Recognition of a bacterial HEAT repeat protein by an antibody Fv

The target is a bacterial protein containing a HEAT repeat domain, a fold built from stacked pairs of helices.

Target sequence: MIRKYDIAGDRKKESPRILLRRRVRELLGSGDLEQVIREIGKIPPRKAISPLISVFYDSDPELRSKAISVFGRIAADLANEDMEAARVVMRRLMWMLNDESGGIGWGAPEAMAEAMACHPRLAEEYVRILLSYIREDGNFLEYEPLRRGALWGIGRLARVYPEMLIELDAARYIRPYLESDDPLSRSLSARALRMLGDKADY

Starting antibody Fv: VH: QVQLVQSGAEVKKPGSSVKVSCKASGGIKKNKVRSWVRQAPGQGLEWMGGINFNLGLTNYAQKFQGRVTITADESTSTAYMELSSLRSEDTAVYYCARKSRNPRNRDFWGQGTLVTVSS VL: DIQMTQSPSSLSASVGDRVTITCRASQSVKDNGNWYQQKPGKAPKLLIYANKNLQSGVPSRFSGSGSGTDFTLTISSLQPEDFATYYCQQKVDFQSTFGQGTKVEIK

In silico complex, binder last:
């Protein structure tokens, strides 16, 4: 059997949700970042969020990275339209990282950071939470690949809002990762500290 | 070293409420997540909801939405599950649990709390 | 609202037997399936997470396979301590559901 059918006799059809997810994935693969942002921006932001999150789990790393970048712009658009709706999206990302969620939470720390990078009010409200994911006394992400995503996100925010992170003493929490057994964590932490103006002796 | 200790068994009348506690000790104090699962006598497991009380996040199974409230007290590392408008089919053992996504960490379960709802 | 259906609901087996338990989800749960063992009067114990990863401390005779809608728990050579009830679980879309359970009994 090459093709599957609903044995209950229901007429097979693809839901609008499945069609939109496929369209968003096609758009992410179809052009440069700014063209993709423009095309996905034609979709109401509320409807584009779930299709973008679904791509965080894709096997293609370039597609995942682009989805995260586009997500940040779409989340910012949503915040400008309805800030409470954007807060719900941020809570969804945080719940994806909860070990009682339905998955690993791939891309969630990076997506939080991109949304914050694109919208200062989201940054003001959620930067402490993102930082808490690398703090052992905070909401420490026990799974190292997710923690790398948080380190990356902190570096992303350090470039856009260095003063905000300096005020939070973020460098204190980043520095231990310079001595991590994980080479990627060492690289990400060094880059984040450089963006905060910490110098060569790291 | 990590323990989840639940409050004792309760007998309740239909229409009342019950509140079960779940206190963590040891290393689990860092983990701010608790979930609740119940099991009626001779029946299977049923997920009720969960909480991350440091972030203020809660999520409930649709079946229990409106009847269950999960809260926590960070200072005592204690989560609470309150189930209202009790019926006889709510008679069950109520478990709290914590599972880590880290492959090296095992899951942790409380000892269970029997709640009996009888007229 | 993902329904999980286990098969069989019960089985009788002897020590040394190969046991296979299946779980079918009403829609794809990708790699978000777990398997638990529960003995009478005790809390459940996690055996397999993310469909096929063996939890720390679980004997290698246990294995998981499958993805999407169909998952399988296999016990390659049943031991006396393996007589218990087994549950599959999914954790997708901020929800979780368990299968109805499979009781494995001594023949």
């Amino acid at each position: 059997m090459i093709r599957k059918y609903d044995i209950a006799g229901d007429r097979k059809k693809e839901s609008p949700r499945i069609l939109l997810r496929r369209r968003v994935r096609e758009l992410l693969g179809s052009g440069d970042l700014e063209q993709v942002i423009r095309e996905i921006g034609k979709i109401p932001p509320r409807k584009a969020i779930s299709p973008l999150i679904s791509v965080f789990y894709d096997s293609d790393p370039e597609l995942r990275s682009k989805a995260i970048s586009v997500f940040g712009r779409i989340a910012a658009d949503l915040a400008n339209e309805d800030m409470e709706a954007a807060r719900v999206v941020m809570r969804r990302l945080m719940w994806m990282l909860n070990d009682e969620s339905g998955g690993i939470g791939w891309g969630a720390p990076e997506a939080m950071a991109e949304a914050m990078a694109c919208h200062p009010r989201l940054a003001e409200e959620y930067v402490r939470i993102l930082l808490s994911y690398i703090r052992e006394d905070g909401n420490f992400l026990e799974y190292e690949p997710l923690r790398r995503g948080a380190l990356w996100g902190i570096g992303r925010l350090a470039r856009v809002y260095p003063e905000m992170l300096i005020e939070l003493d973020a460098a204190r929490y980043i520095r231990p990762y310079l001595e991590s057994d994980d080479p990627l964590s060492r690289s990400l932490s060094a880059r984040a500290l450089r963006m905060l103006g910490d110098k060569a002796d790291y | 070293q990590v323990q989840l200790v639940q409050s004792g068994a309760e007998v309740k009348k239909p229409g009342s409420s019950v509140k079960v506690s779940c206190k963590a000790s040891g290393g689990i104090k860092k983990n701010k997540v608790r979930s609740w699962v119940r099991q009626a006598p001779g029946q299977g497991l049923e997920w009720m909801g969960g909480i991350n009380f440091n972030l203020g996040l809660t999520n409930y199974a649709q079946k229990f939405q409106g009847r269950v409230t999960i809260t926590a007290d960070e200072s005592t590392s204690t989560a609470y599950m309150e189930l209202s408008s009790l019926r006889s089919e709510d008679t069950a053992v109520y478990y709290c649990a914590r599972k880590s996504r880290n492959p090296r960490n095992r899951d942790f379960w409380g000892q269970g709390t029997l709640v009996t709802v009888s007229s | 609202d993902i329904q999980m259906t286990q098969s069989p609901s019960s089985l009788s087996a002897s020590v040394g037997d190969r046991v296979t338990i299946t779980c079918r989800a009403s829609q794809s749960v990708k790699d978000n399936g777990n398997w638990y063992q529960q003995k009478p009067g005790k809390a459940p114990k996690l055996l397999i997470y993310a469909n096929k990863n063996l939890q720390s401390g679980v004997p290698s005779r246990f294995s998981g396979s499958g993805s999407g809608t169909d998952f399988t728990l296999t016990i390659s050579s049943l031991q006396p301590e393996d007589f218990a009830t087994y549950y599959c679980q999914q954790k997708v879309d901020f929800q979780s559901t368990f299968g109805q359970g499979t009781k494995v009994e001594i023949k």

The site spans several helices and the loops at residues 98 to 106 and 136 to 143. Antibody residues are marked HC (heavy chain) or LC (light chain) and numbered sequentially along each chain; unmarked residues belong to the target. All structures are computed, and each change in binding is a model's estimate for that variant, not a measurement. Variants are built on and compared with the best design so far, called the working design. At first this is the starting Fv, which has no reliable modelled position on the target.

The binder bearing HC leucine 55 to tyrosine, in CDR-H2, is predicted to underperform the working design. Neither side chain gives a dependable pose, so no contact explains the loss. HC Leu55 stays.

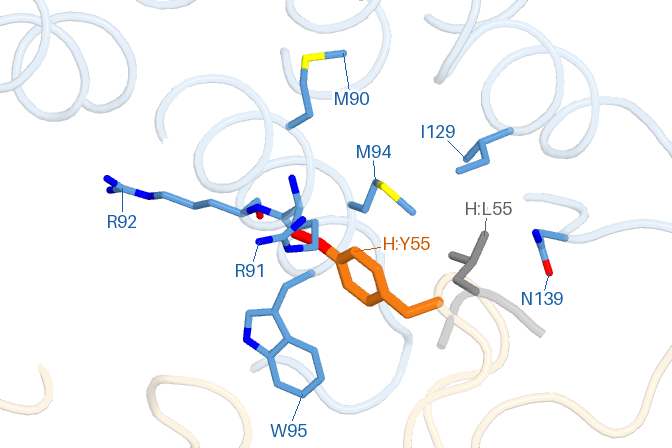
HC leucine 55 to tyrosine near target Met94, Trp95, Ile129 and Asn139, with the old side chain gray, the new one orange and target residues blue. Throughout, dashed lines are the polar contacts of just the one model drawn; the text follows the consensus of the predictions, so the two can differ.

Mutating HC valine 33 to threonine, in CDR-H1, leaves the modelled complex about as stable as before. The mutation adds a hydroxyl with little change of shape, and the placement of the antibody remains uncertain. It is not retained.

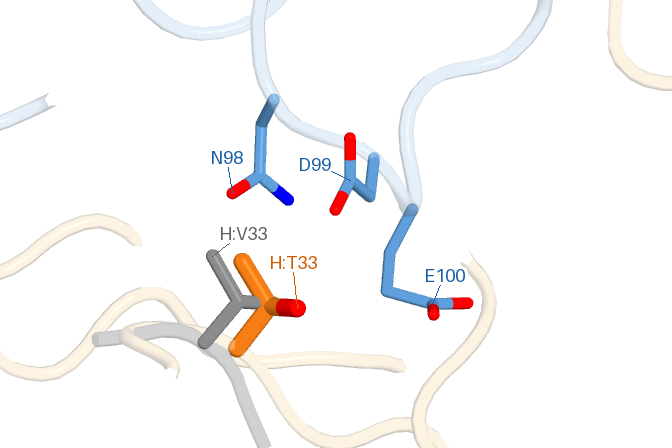
HC valine 33 to threonine, with target Asn98, Asp99 and Glu100.

For LC lysine 30 to histidine, in CDR-L1, the prediction is enhanced binding. A credible pose now emerges, with the histidine against target Ser54 and Tyr57. A compact ring may suit this helical surface better than a long, charged chain, although there are no trustworthy lysine contacts to compare. This variant becomes the working design.

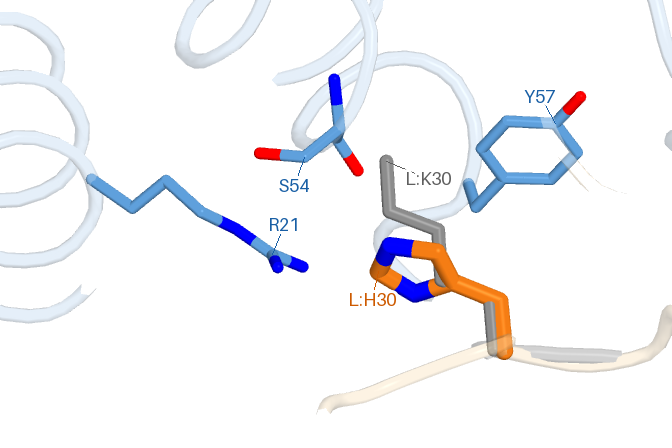
LC lysine 30 to histidine, with the earlier binder laid onto the new pose beside target Arg21, Ser54 and Tyr57.

With HC leucine 55 to phenylalanine, the binder is expected to fall short of the working design. The leucine lies against target Met94, Ile129 and Asn139, a largely nonpolar patch, whereas the phenylalanine variant has no convincing pose. Hydrophobicity alone is apparently insufficient here, and the leucine is kept.

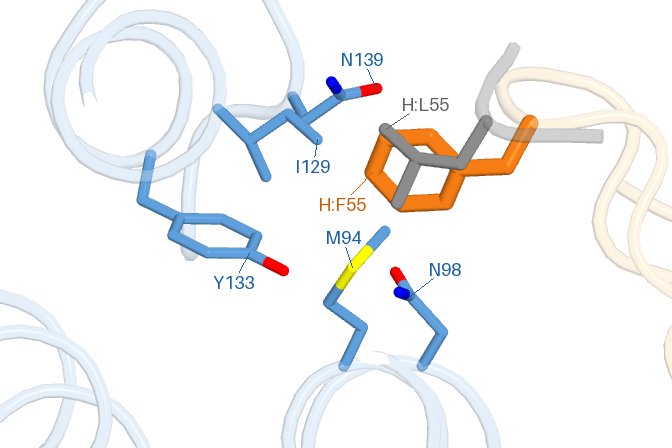
HC leucine 55 to phenylalanine, with target Met94, Ile129, Tyr133 and Asn139.

Together, HC valine 33 to alanine and LC lysine 91 to serine are predicted to stabilize the complex. HC residue 33 shifts its contact from target Asn98 to Glu100. In CDR-L3, the lysine's salt bridge to Asp99 gives way to a serine that hydrogen bonds to the Ser101 backbone and rests against Gly102. HC Arg101 now pairs with Asp99, and LC Asn32 bonds to the Ile104 backbone, while LC Asp93 leaves Arg92. Smaller side chains may let the target loop settle closer, but neither mutation can be credited alone. Both are carried forward.

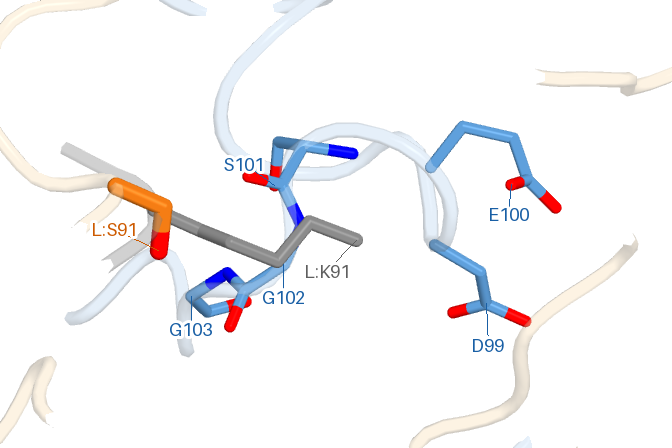
LC lysine 91 to serine, with the target loop from Asp99 to Gly103.

LC aspartate 93 to proline, in CDR-L3, reduces predicted binding. The aspartate only grazes target Arg17, whereas the proline packs against Met96. The heavy chain gains polar contacts, but LC Asn32 and LC Asn34 lose their hydrogen bonds to the backbone of Ile104 and Gly102, and LC Asn32 leaves Tyr57. The rigid proline may shift the antibody at the expense of these contacts. The aspartate remains.

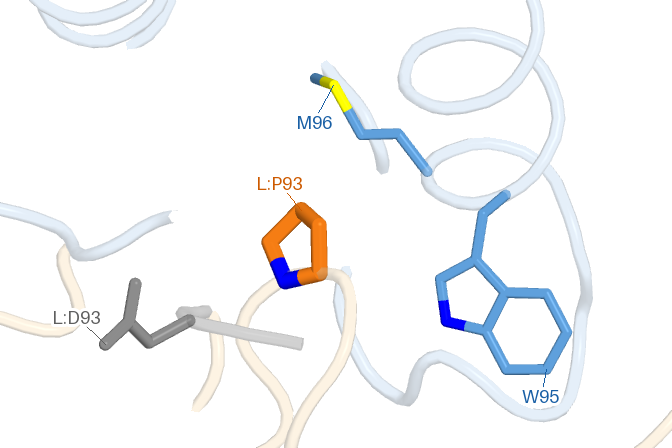
LC aspartate 93 to proline, with the earlier binder laid onto the new pose near target Trp95 and Met96.

The binder bearing HC glycine 50 to valine and HC arginine 98 to serine is predicted to perform far below the working design. The valine presses on target Trp95 and Glu100, where the glycine scarcely reaches Trp95. The serine removes a positive charge that lay at the edge of Glu100 and Glu142. Despite new light-chain hydrogen bonds, HC Leu57 and HC Asn59 come away from Trp95, and HC Ser100 loses its bond to Glu142. Crowding, lost charge or both could be responsible, and neither mutation is kept.

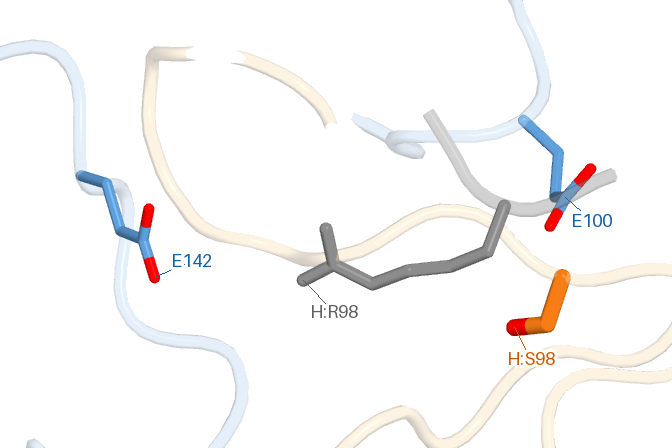
HC arginine 98 to serine, with target Glu100 and Glu142.

Combining HC arginine 101 to glycine with LC aspartate 31 to asparagine greatly destabilizes the modelled complex. The CDR-H3 arginine forms a salt bridge with target Asp99 and hydrogen bonds to Ser101 and the backbone of Leu97, Asn98 and Gly103; glycine merely brushes the loop. LC residue 31 trades a hydrogen bond to Trp106 for packing on Tyr57. Loss of the arginine's network is a plausible cause, but the two effects cannot be separated. Both mutations are dropped.

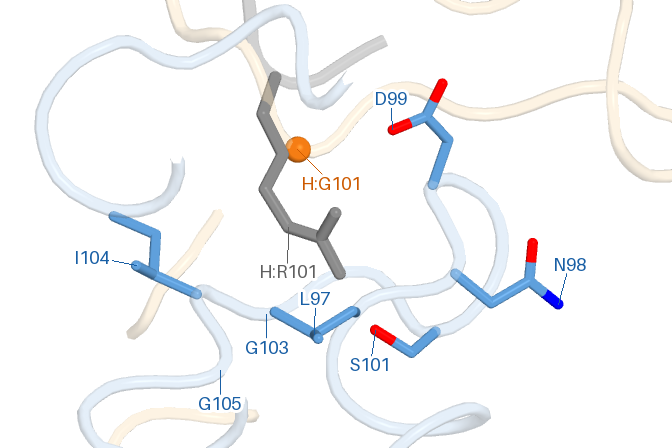
HC arginine 101 to glycine, with target Leu97, Asn98, Asp99, Ser101, Gly103 and Ile104.

For LC asparagine 32 to threonine, the prediction is essentially no change in binding. The asparagine touches target Tyr57 and Gly103 and bonds to the Ile104 backbone, while the threonine only skims Ser101 and Gly103. HC Arg101 gains contact with Leu97, which may compensate, or the asparagine's contacts may simply be dispensable. The working design stands.

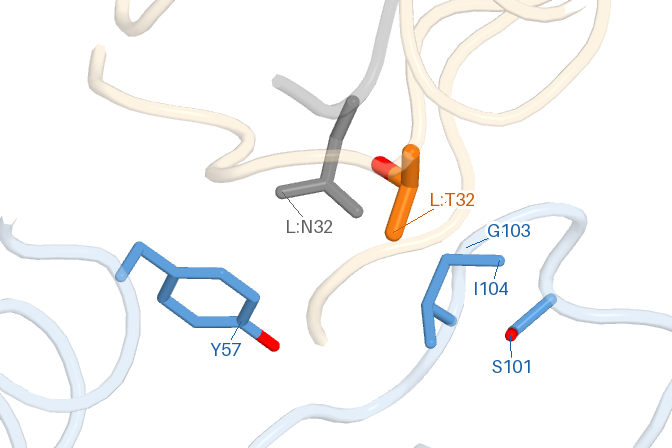
LC asparagine 32 to threonine, with target Tyr57, Ser101, Gly103 and Ile104.

With HC leucine 57 to phenylalanine, in CDR-H2, the binder is expected to do worse than the working design. Both side chains lie against target Arg91, Met94 and Trp95. The heavy chain adds contacts elsewhere, but LC Asn32 and LC Asn34 lose their bonds to the target backbone, suggesting that the larger ring tilts the antibody. The leucine is retained.

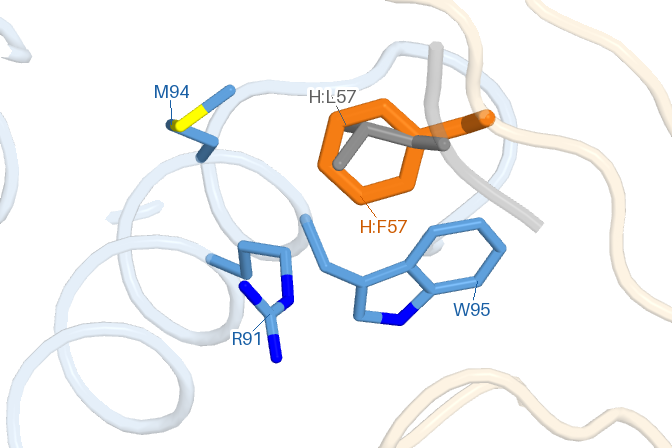
HC leucine 57 to phenylalanine, with target Arg91, Met94 and Trp95.

HC leucine 55 to phenylalanine, now made in the current working design, is predicted to destabilize the complex severely. The ring meets the same target residues as the leucine, Met94, Ile129 and Asn139, and HC Arg98 gains contact with Glu100. These contacts do not account for the loss, though a poor fit of the flat ring is possible. The mutation is discarded.

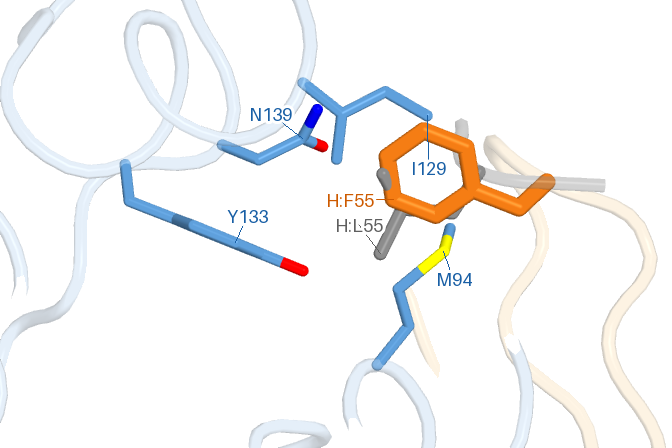
HC leucine 55 to phenylalanine, beside target Met94, Ile129, Tyr133 and Asn139.

HC leucine 55 to glycine sharply reduces predicted binding. With no side chain to cover target Met94, Ile129 and Asn139, the antibody no longer holds a reliable pose. Taken with the aromatic variants, this suggests that the patch needs filling by a side chain of about leucine's size and shape. HC Leu55 stays.

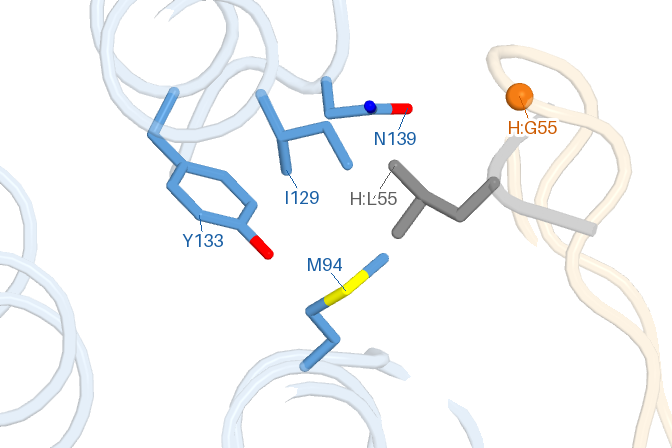
HC leucine 55 to glycine, with target Met94, Ile129, Tyr133 and Asn139.

The binder bearing HC lysine 99 to aspartate, in CDR-H3, is predicted to outperform the working design. Both residues pack on target Glu100 and hydrogen bond to it through their own backbone, and the aspartate also touches target Asp99. HC Arg101 gives up its salt bridge and its bond to Gly103 for backbone hydrogen bonds with Asp99 and contact with Gly102, while HC Ser100 lets go of Glu142. Charge complementarity does not explain a gain from placing an acid beside acids; a reseating of CDR-H3 may. This variant becomes the working design.

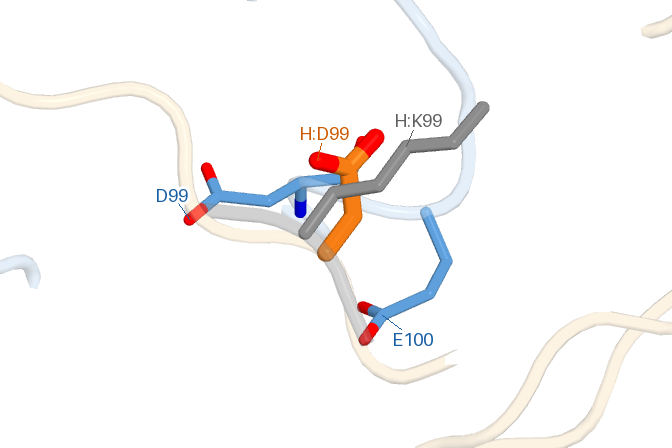
HC lysine 99 to aspartate, with target Asp99 and Glu100.

Mutating HC serine 100 to leucine stabilizes the modelled complex. The serine lies at the fringe of target Asp99 and Glu142, and the leucine is similarly peripheral to Asp99 and Glu100. HC Asp99 loses its contact with target Asp99, and LC Ser91 loses bonds to the Gly102 and Gly103 backbone. The contacts offer no clear reason for the gain. The mutation is carried forward.

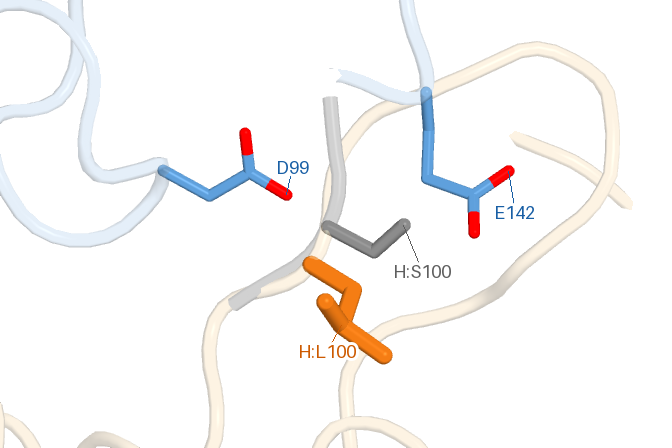
HC serine 100 to leucine, with target Asp99 and Glu142.

For LC asparagine 34 to threonine, the prediction is greatly reduced binding. The asparagine hydrogen bonds to the backbone of target Gly102, which the shorter threonine hardly reaches. HC Asp99 also loses its packing on Glu100, and HC Arg101 a backbone bond to target Asp99. New packing by LC His30 on Ser54 and LC Phe94 on Trp95 does not make up for this, so the amide probably helps hold the target loop in register. The asparagine is kept.

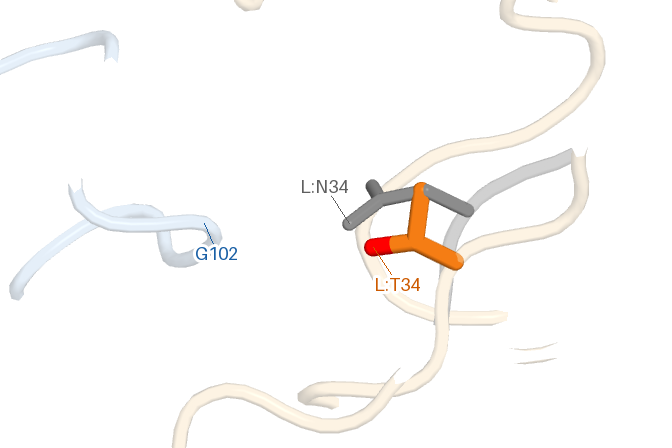
LC asparagine 34 to threonine, with target Gly102.

The best design overall therefore carries HC Ala33, HC Asp99, HC Leu100, LC His30 and LC Ser91. It has a confidently modelled interface and is predicted to bind far better than the starting Fv.

Final sequence: VH: QVQLVQSGAEVKKPGSSVKVSCKASGGIKKNKARSWVRQAPGQGLEWMGGINFNLGLTNYAQKFQGRVTITADESTSTAYMELSSLRSEDTAVYYCARDLRNPRNRDFWGQGTLVTVSS VL: DIQMTQSPSSLSASVGDRVTITCRASQSVHDNGNWYQQKPGKAPKLLIYANKNLQSGVPSRFSGSGSGTDFTLTISSLQPEDFATYYCQQSVDFQSTFGQGTKVEIK

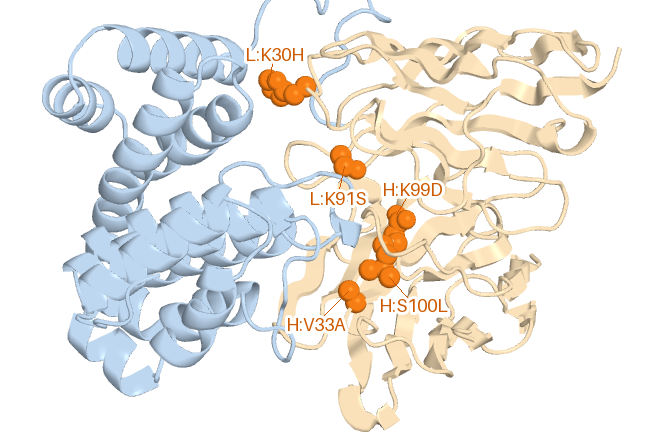
The final complex, with the target pale blue, the binder pale orange and side chains that differ from the start as orange spheres.

The predictions favor a binder that grips the target loop from Asp99 to Gly102 through hydrogen bonds, many involving backbone atoms. This calls for an amide at LC 34 and aspartate rather than lysine at HC 99. Arginine at HC 101 and small residues at LC 91 and HC 33 also appear suitable, though they are tested only in paired mutations. Leucine is preferred at HC 55, against Ile129 and Asn139, at HC 57, against Arg91, Met94 and Trp95, and, for unclear reasons, at HC 100. Histidine at LC 30 suits Tyr57. In the final model, HC Arg98 pairs with Glu100, HC Lys30 and HC Arg104 with Glu142, and LC Asp93 with Arg21.

The predictions disfavor aromatic rings at HC 55 and HC 57, glycine at HC 55, proline at LC 93, threonine at LC 34, and the paired mutations that remove HC Arg98 or HC Arg101. New local contacts are a poor guide at this site when they come at the cost of the hold on the central loop.